Engineer: The target is the DNA-binding transcriptional regulator YiaG from Methylobacterium.

Target sequence: MSDPESVRSTADAMSAAQMREALEALGLTQAGGARLLGVDGRTVRRWCAEPGPTAREVPPTVARFLRFLIGAKIRPEEVEATLRNGAAPATEM

Starting binder: EEEEEEEEILEEVAKLLKGLDNPYSLYLRIVYNKGRRLIRRARKSGASKSKRRKAAKILLSLVKKVKNGKPISDSEIEKLLANALRRIRRILQ

Predicted starting complex, target first:
């Protein structure tokens, strides 16, 4: 009985544990991650939470961005510097 | 004036990025700033002009490919960006 696990759709899926690990690899707190990603801190807490009624799935775009930073060895400070020096701040959205 | 050929290439990349309206523009700007920083550090450490120019051309090729190429899947773009920085690091080593 491995139906839920075998239904994993893509390599872009990120579990709450993987999300917590990604933040740690980048040296970010949940609050730091929220500031970096331009989301409410509550949203990041829900991405990191154990499965439950209030847990939220990590968006594929967020997962991909964090994995890109880790794989490319880019520190959060370098993202912030890019926003200050070379681009209008991406308040996103 | 024309002392550093890689700087002219980097300026061309910056101009291409300025006109880019693309969901990956932030990723590209992060990669550009990181690559530029690596190139400039390598110059101070005595890396040859040929190596610095080659590294700058990797950034130029990357941005042109994303700007002018066929639609690129989200997973392909992440790999493309990380590989570009990996290649730059190896060249400048």
């Amino acid at each position: 009985m491995s139906d839920p696990e075998s239904v994993r759709s893509t390599a872009d899926a990120m579990s709450a544990a993987q999300m917590r690990e990604a933040l740690e690899a980048l040296g970010l707190t949940q609050a730091g991650g929220a500031r970096l990603l331009g989301v409410d801190g509550r949203t990041v807490r829900r991405w990191c939470a154990e499965p439950g009624p209030t847990a939220r799935e990590v968006p594929p775009t967020v997962a991909r961005f964090l994995r890109f930073l880790i794989g490319a060895k880019i520190r959060p400070e370098e993202v912030e510097a890019t926003l200050r020096n070379g681009a209008a701040p991406a308040t996103e959205m | 004036e024309e002392e550093e050929e890689e700087e002219e290439i980097l300026e061309e990349v910056a101009k291409l990025l300025k006109g880019l309206d693309n969901p990956y523009s932030l990723y590209l700007r992060i990669v550009y700033n990181k690559g530029r920083r690596l190139i400039r550090r390598a110059r101070k450490s005595g890396a040859s002009k040929s190596k610095r120019r080659k590294a700058a051309k990797i950034l130029l090729s990357l941005v042109k490919k994303v700007k002018n190429g066929k639609p690129i899947s989200d997973s392909e773009i992440e790999k493309l960006l990380a590989n570009a920085l990996r290649r730059i690091r190896r060249i400048l080593q």

Analyst: The structures and binding effects described here are plausible, but they are computed, not measured.

Engineer: What does Tyr27→Asn/Lys34→Phe, in the binder's second helix, do in the first round?

Analyst: The modelled interface deteriorates sharply. Tyr27 lay against the target's Phe65 and Phe68 and hydrogen-bonded to the Phe65 backbone, while Lys34 formed a salt bridge with target Glu78. The variant cannot be placed reliably, so either loss could be responsible.

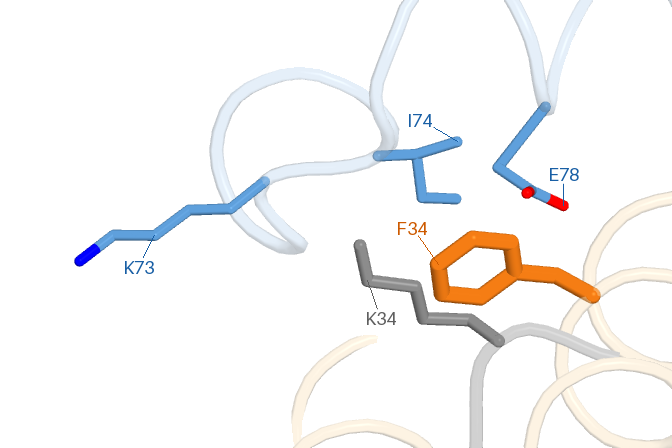
Lys34→Phe is shown with target Lys73, Ile74 and Glu78, the old side chain in gray, the new in orange and the target's residues in blue. In every panel, a dashed line is a polar contact in that particular model; some don't hold up in repeat predictions, and the text doesn't count them.

Engineer: And Val31→Ile/Leu81→Glu, in the second and fourth helices?

Analyst: Again the modelled interface deteriorates greatly, with no dependable pose. Both original residues touched target Phe68. A carboxylate probably suits that ring poorly, though the bulkier isoleucine may contribute. The starting design remains the baseline.

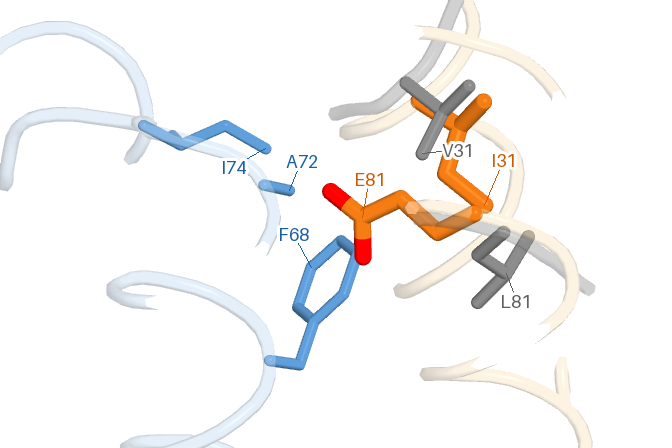
Leu81→Glu and Val31→Ile are overlaid on the earlier design's pose, beside target Phe68, Ala72 and Ile74.

Engineer: What about Asp74→Gln/Ala82→Val, both in the fourth helix?

Analyst: The modelled interface improves, and this becomes the baseline. Ala82 only grazed target Ala72, whereas valine rests against the target's Phe68, Gly71 and Ala72, plausibly filling space beside those small residues. Gln74 still touches target Arg64 but gives up aspartate's salt bridge. Neither edit can be credited alone.

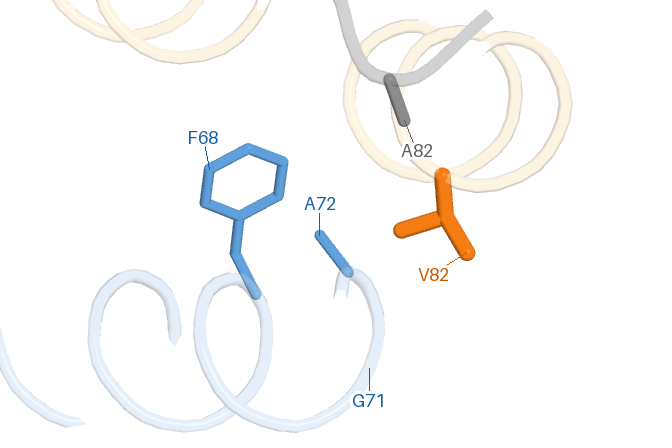
Ala82→Val appears with target Phe68, Gly71 and Ala72.

Engineer: How does Leu81→Val/Leu85→Ile fare on that same helix?

Analyst: It makes the modelled interface deteriorate. Val81 still meets target Phe68, but Ile85 loses leucine's contact with target Ile74 and only brushes Ala72. The binder shifts, gaining contacts along its second helix while Val82 leaves target Ala72. Leucine's reach may matter here as well as its hydrophobicity.

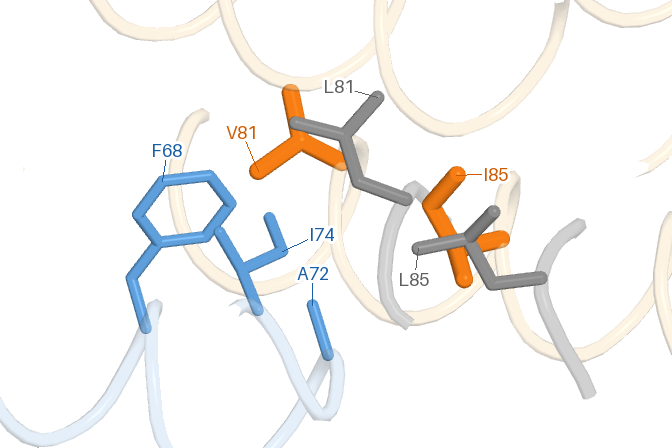
Leu85→Ile and Leu81→Val are drawn with target Phe68, Ala72 and Ile74.

Engineer: What happens with Tyr27→Val/Lys79→Leu?

Analyst: The modelled interface deteriorates. Val27 still touches the target's Phe65 and Phe68, but the pose moves, bringing binder Leu26 against target Leu83. Binder position 79, in the fourth helix, makes no lasting contact either way, so the likelier cause is that valine covers the two rings less well.

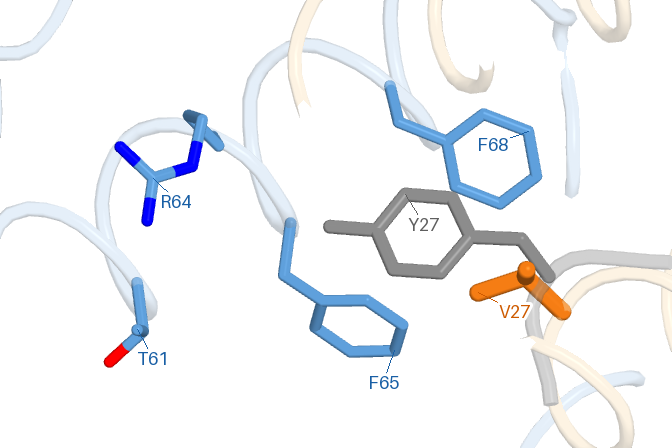
Tyr27→Val is shown with target Thr61, Arg64, Phe65 and Phe68.

Engineer: And Tyr24→His/Val82→Ile?

Analyst: This pair improves the modelled interface, and both edits join the baseline. Ile82 meets the same target residues as valine, Phe68, Gly71 and Ala72, perhaps more snugly with its extra carbon. Binder Arg37 also gains contact with target Glu78. Position 24, in a binder loop, has no stable contact before or after, though an indirect effect is possible.

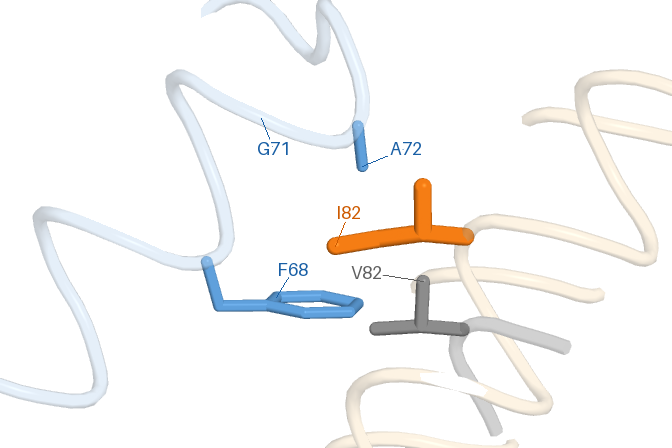
Val82→Ile appears beside target Phe68, Gly71 and Ala72.

Engineer: What does the round with Val31→Ile/Lys34→Phe give?

Analyst: A deterioration in the modelled interface. Ile31 keeps the contact with target Phe68. Phe34 lies against the target's Ile74 and Glu78 but cannot form lysine's salt bridge, and binder Ile30 loses target Ile74. New polar contacts from the binder's Arg37 and Arg41 to that glutamate apparently do not compensate. The added bulk may disturb neighbouring packing.

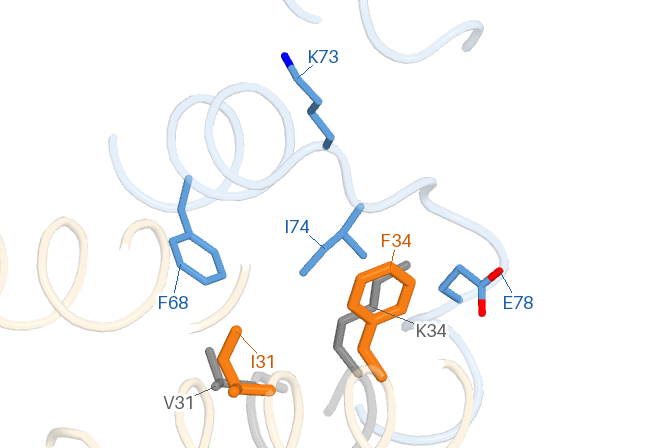
Lys34→Phe and Val31→Ile are drawn with target Phe68, Lys73, Ile74 and Glu78.

Engineer: How about Tyr27→Asn/Ile30→Phe, both in the second helix?

Analyst: The modelled interface deteriorates severely. Small, polar Asn27 keeps target Phe68 but loses Phe65. Ile30 sat among the target's Phe65, Ile74, Val79 and Thr82; phenylalanine trades Ile74 for Leu83, and the binder moves. Both lost aromatic cover and an oversized ring in that hydrophobic patch could contribute.

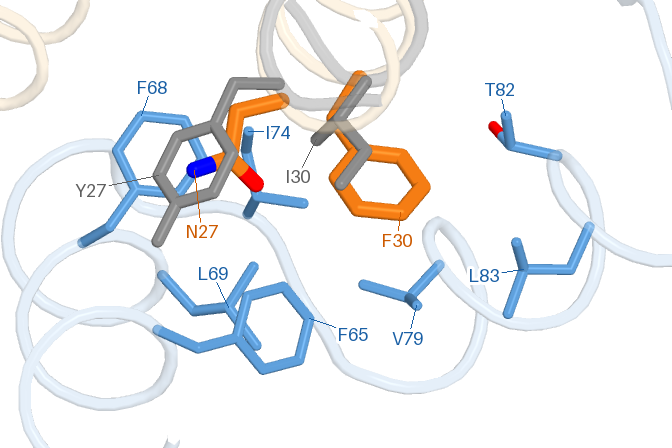
Ile30→Phe and Tyr27→Asn are shown with target residues including Phe65, Phe68, Ile74 and Leu83.

Engineer: What comes of Val31→Ala/Glu76→Arg?

Analyst: The modelled interface is essentially unchanged, so the baseline stays. Ala31 no longer reaches target Phe68, suggesting that valine's contact is dispensable. Position 76, in the binder's fourth helix, engages nothing steadily with either charge. Binder Arg89 gains packing against target Lys73, while the binder's Gln74 and Leu85 lose their contacts.

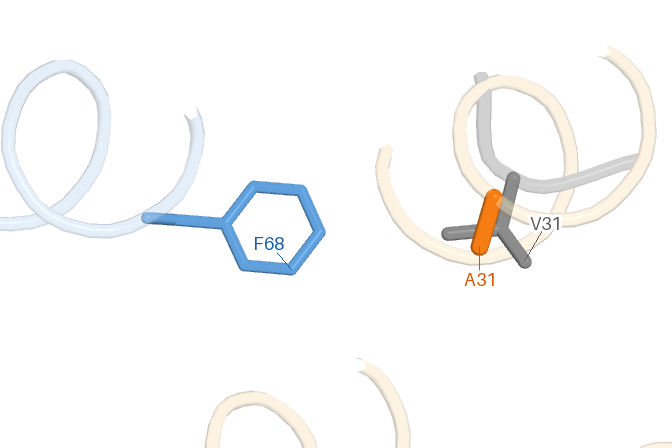
Val31→Ala appears with target Phe68.

Engineer: And Tyr27→Phe/Glu76→Thr?

Analyst: Here the modelled interface deteriorates. Phe27 retains the target's Phe65 and Phe68, and Thr76, like the glutamate, has no steady partner. The pose shifts, however, and binder Gln74 leaves target Arg64. Tyrosine's hydroxyl may help seat the binder, but this round does not isolate it.

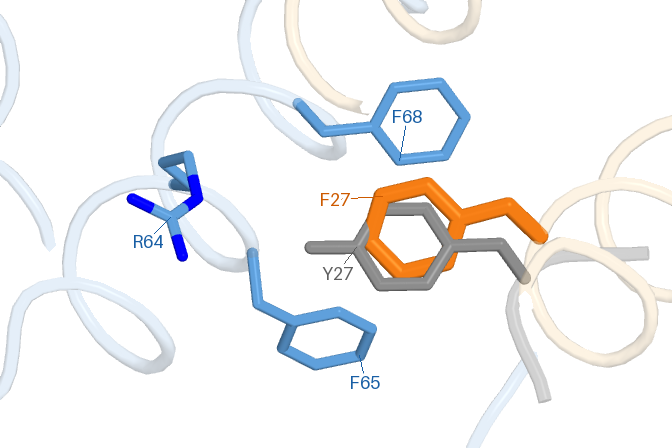
Tyr27→Phe is drawn beside target Arg64, Phe65 and Phe68.

Engineer: What is the effect of Arg37→Thr/Leu81→Glu?

Analyst: The modelled interface deteriorates with these too. Arg37, in the binder's second helix, formed a salt bridge with target Glu78, which short, neutral threonine cannot replace. Glu81 still touches target Phe68, but sets a charge where leucine offered a nonpolar surface. Either change could be costly.

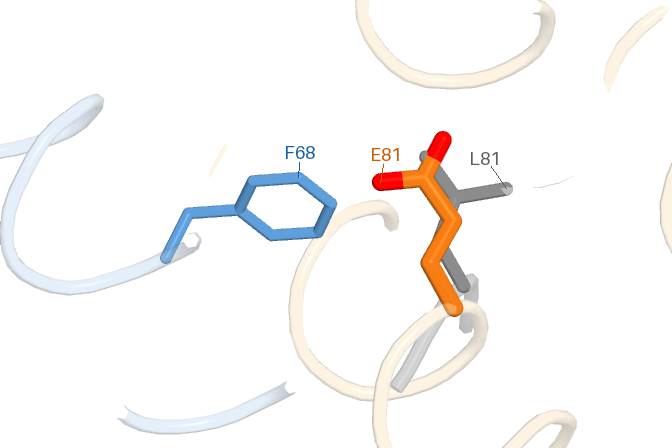
Leu81→Glu is shown next to target Phe68.

Engineer: How does Arg37→Lys/Ile82→Glu compare?

Analyst: The modelled interface holds about level, and neither edit is kept. Lys37 preserves the salt bridge to target Glu78. Glu82 still meets the target's Phe68, Gly71 and Ala72, although the pose shifts and binder Lys34 loses target Ile74. Perhaps glutamate's methylenes do the packing while its charge stays in water.

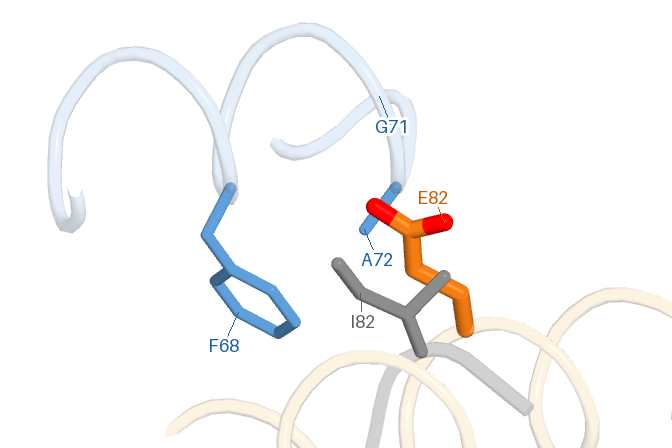
Ile82→Glu appears with target Phe68, Gly71 and Ala72.

Engineer: What about Ala14→Gln/Glu78→Leu, in the binder's first and fourth helices?

Analyst: There is little net change in the modelled interface, and the baseline stands. The binder's Glu78 formed a salt bridge with target Arg64 and touched Phe68; leucine lies against both without the charge. Hydrogen bonds to the target backbone rearrange, and the binder's Tyr27 and Ile82 lose some packing, so gains and losses may cancel. Binder position 14 stays out of steady contact.

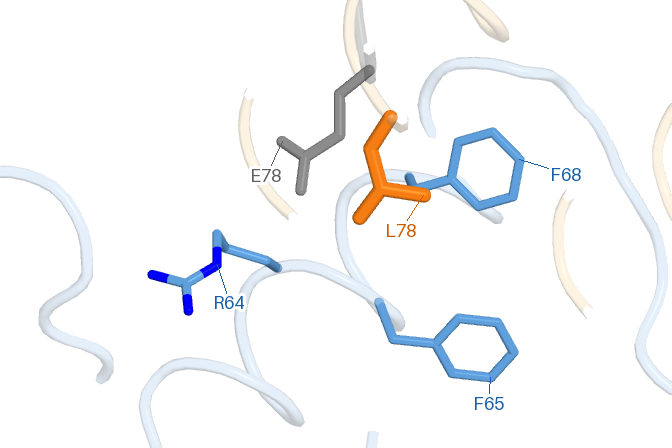
The binder's Glu78→Leu is drawn with target Arg64, Phe65 and Phe68.

Engineer: And Leu81→Lys/Ile82→Leu?

Analyst: The modelled interface deteriorates steeply. Lys81 still touches target Phe68, and Leu82 retains isoleucine's partners, while binder Glu78 loses contact with that ring. The contacts hardly explain so large a drop. A charge at binder position 81 is a reasonable suspect, given the glutamate rounds, but leucine's different shape at 82 could also matter.

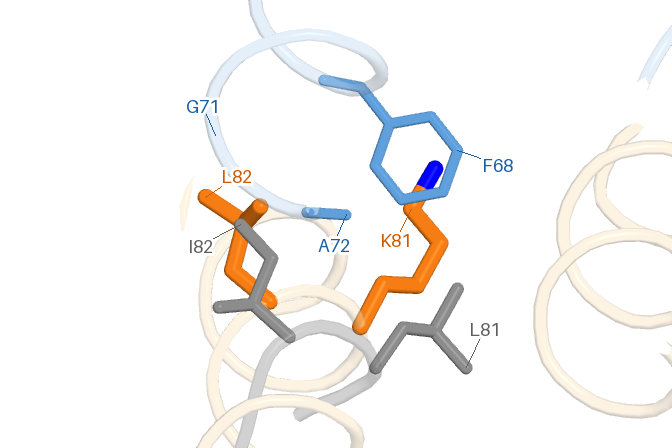
Ile82→Leu and Leu81→Lys are shown with target Phe68, Gly71 and Ala72.

Engineer: Where does Ala14→Ser/Tyr27→Met lead?

Analyst: To a deterioration of the modelled interface. Met27 holds target Phe68 but loses Phe65, and the binder repositions, with its Arg89 settling against target Lys73. Ser14 has no lasting contact, so the likelier explanation is that a flexible chain substitutes poorly for tyrosine's flat ring.

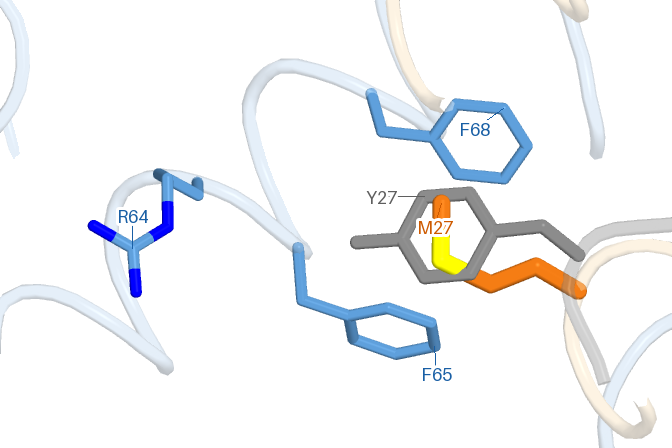
Tyr27→Met appears beside target Arg64, Phe65 and Phe68.

Engineer: What does Lys34→Ile/Gln74→Lys do?

Analyst: It leaves the modelled interface much as it was and is not carried forward. Ile34 keeps the packing against the target's Ile74 and Glu78 without a salt bridge. Lys74 still touches target Arg64, bringing like charges close, and the binder's Ile30, Val31 and Arg37 each lose some packing. The contacts do not explain why this is tolerated.

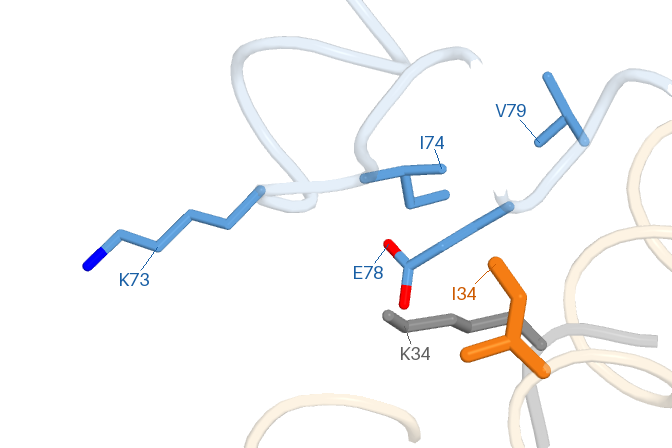
Lys34→Ile is drawn with target Lys73, Ile74, Glu78 and Val79.

Engineer: And Glu11→Gln/Tyr27→Phe?

Analyst: The modelled interface deteriorates. Position 11, in the binder's first helix, has no steady contact either way, and Phe27 still lies against the target's Phe65 and Phe68. Phenylalanine has now fallen short alongside two different edits outside the contact surface, which points to the missing hydroxyl. Its role is unclear, since the baseline tyrosine shows no hydrogen bond to the target.

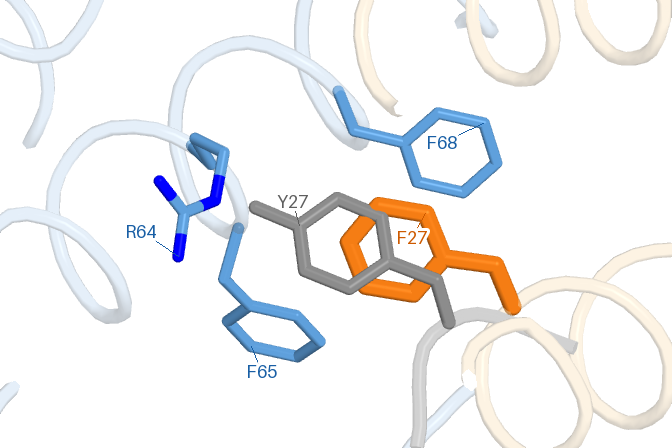
Tyr27→Phe is shown with target Arg64, Phe65 and Phe68.

Engineer: Which design comes out best overall?

Analyst: The one carrying Tyr24→His/Asp74→Gln/Ala82→Ile relative to the start. Its modelled interface improves greatly on the original and is predicted with confidence.

Final binder: EEEEEEEEILEEVAKLLKGLDNPHSLYLRIVYNKGRRLIRRARKSGASKSKRRKAAKILLSLVKKVKNGKPISQSEIEKLLINALRRIRRILQ

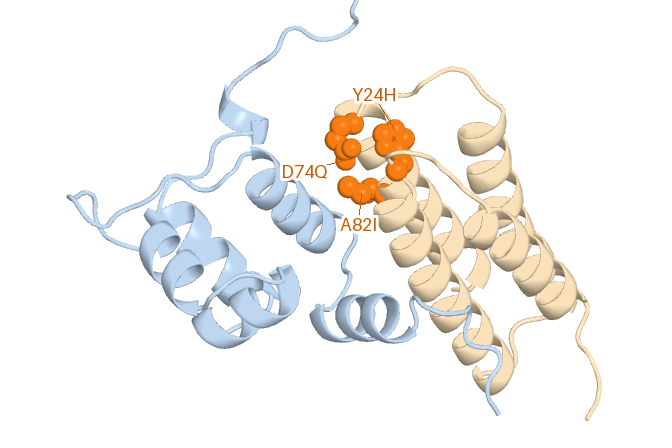
The whole final complex is shown with the target in pale blue, the binder in pale orange and the side chains that differ from the start as orange spheres.

Engineer: So what does this target want from a binder?

Analyst: The predictions favor two helices covering the hydrophobic surface around the target's Phe65, Phe68 and Ile74. On the binder's second helix, that means tyrosine at 27 across both rings, with isoleucine at 30 beside it. On the fourth, they favor leucines at 81 and 85, and a side chain at 82 large enough to reach the target's Phe68, Gly71 and Ala72. Valine and isoleucine there each accompany an improvement, and glutamate is tolerated in one pairing.

Around that core, the best design has Asn33 hydrogen-bonded to target Thr82, Arg89 bonded to the backbone of the target's Ala72 and Lys73, and Lys34 and Arg37 paired with target Glu78. A positive charge at binder position 37 looks worth keeping, whereas the salt bridges from binder positions 34, 74 and 78 appear replaceable.

The predictions disfavor replacing binder Tyr27, even with phenylalanine, putting either charge at 81, swapping the two leucines for beta-branched residues, or adding phenylalanine at 30 or 34. Because the edits all come in pairs, each of these preferences is an inference, best supported at binder positions 27 and 81.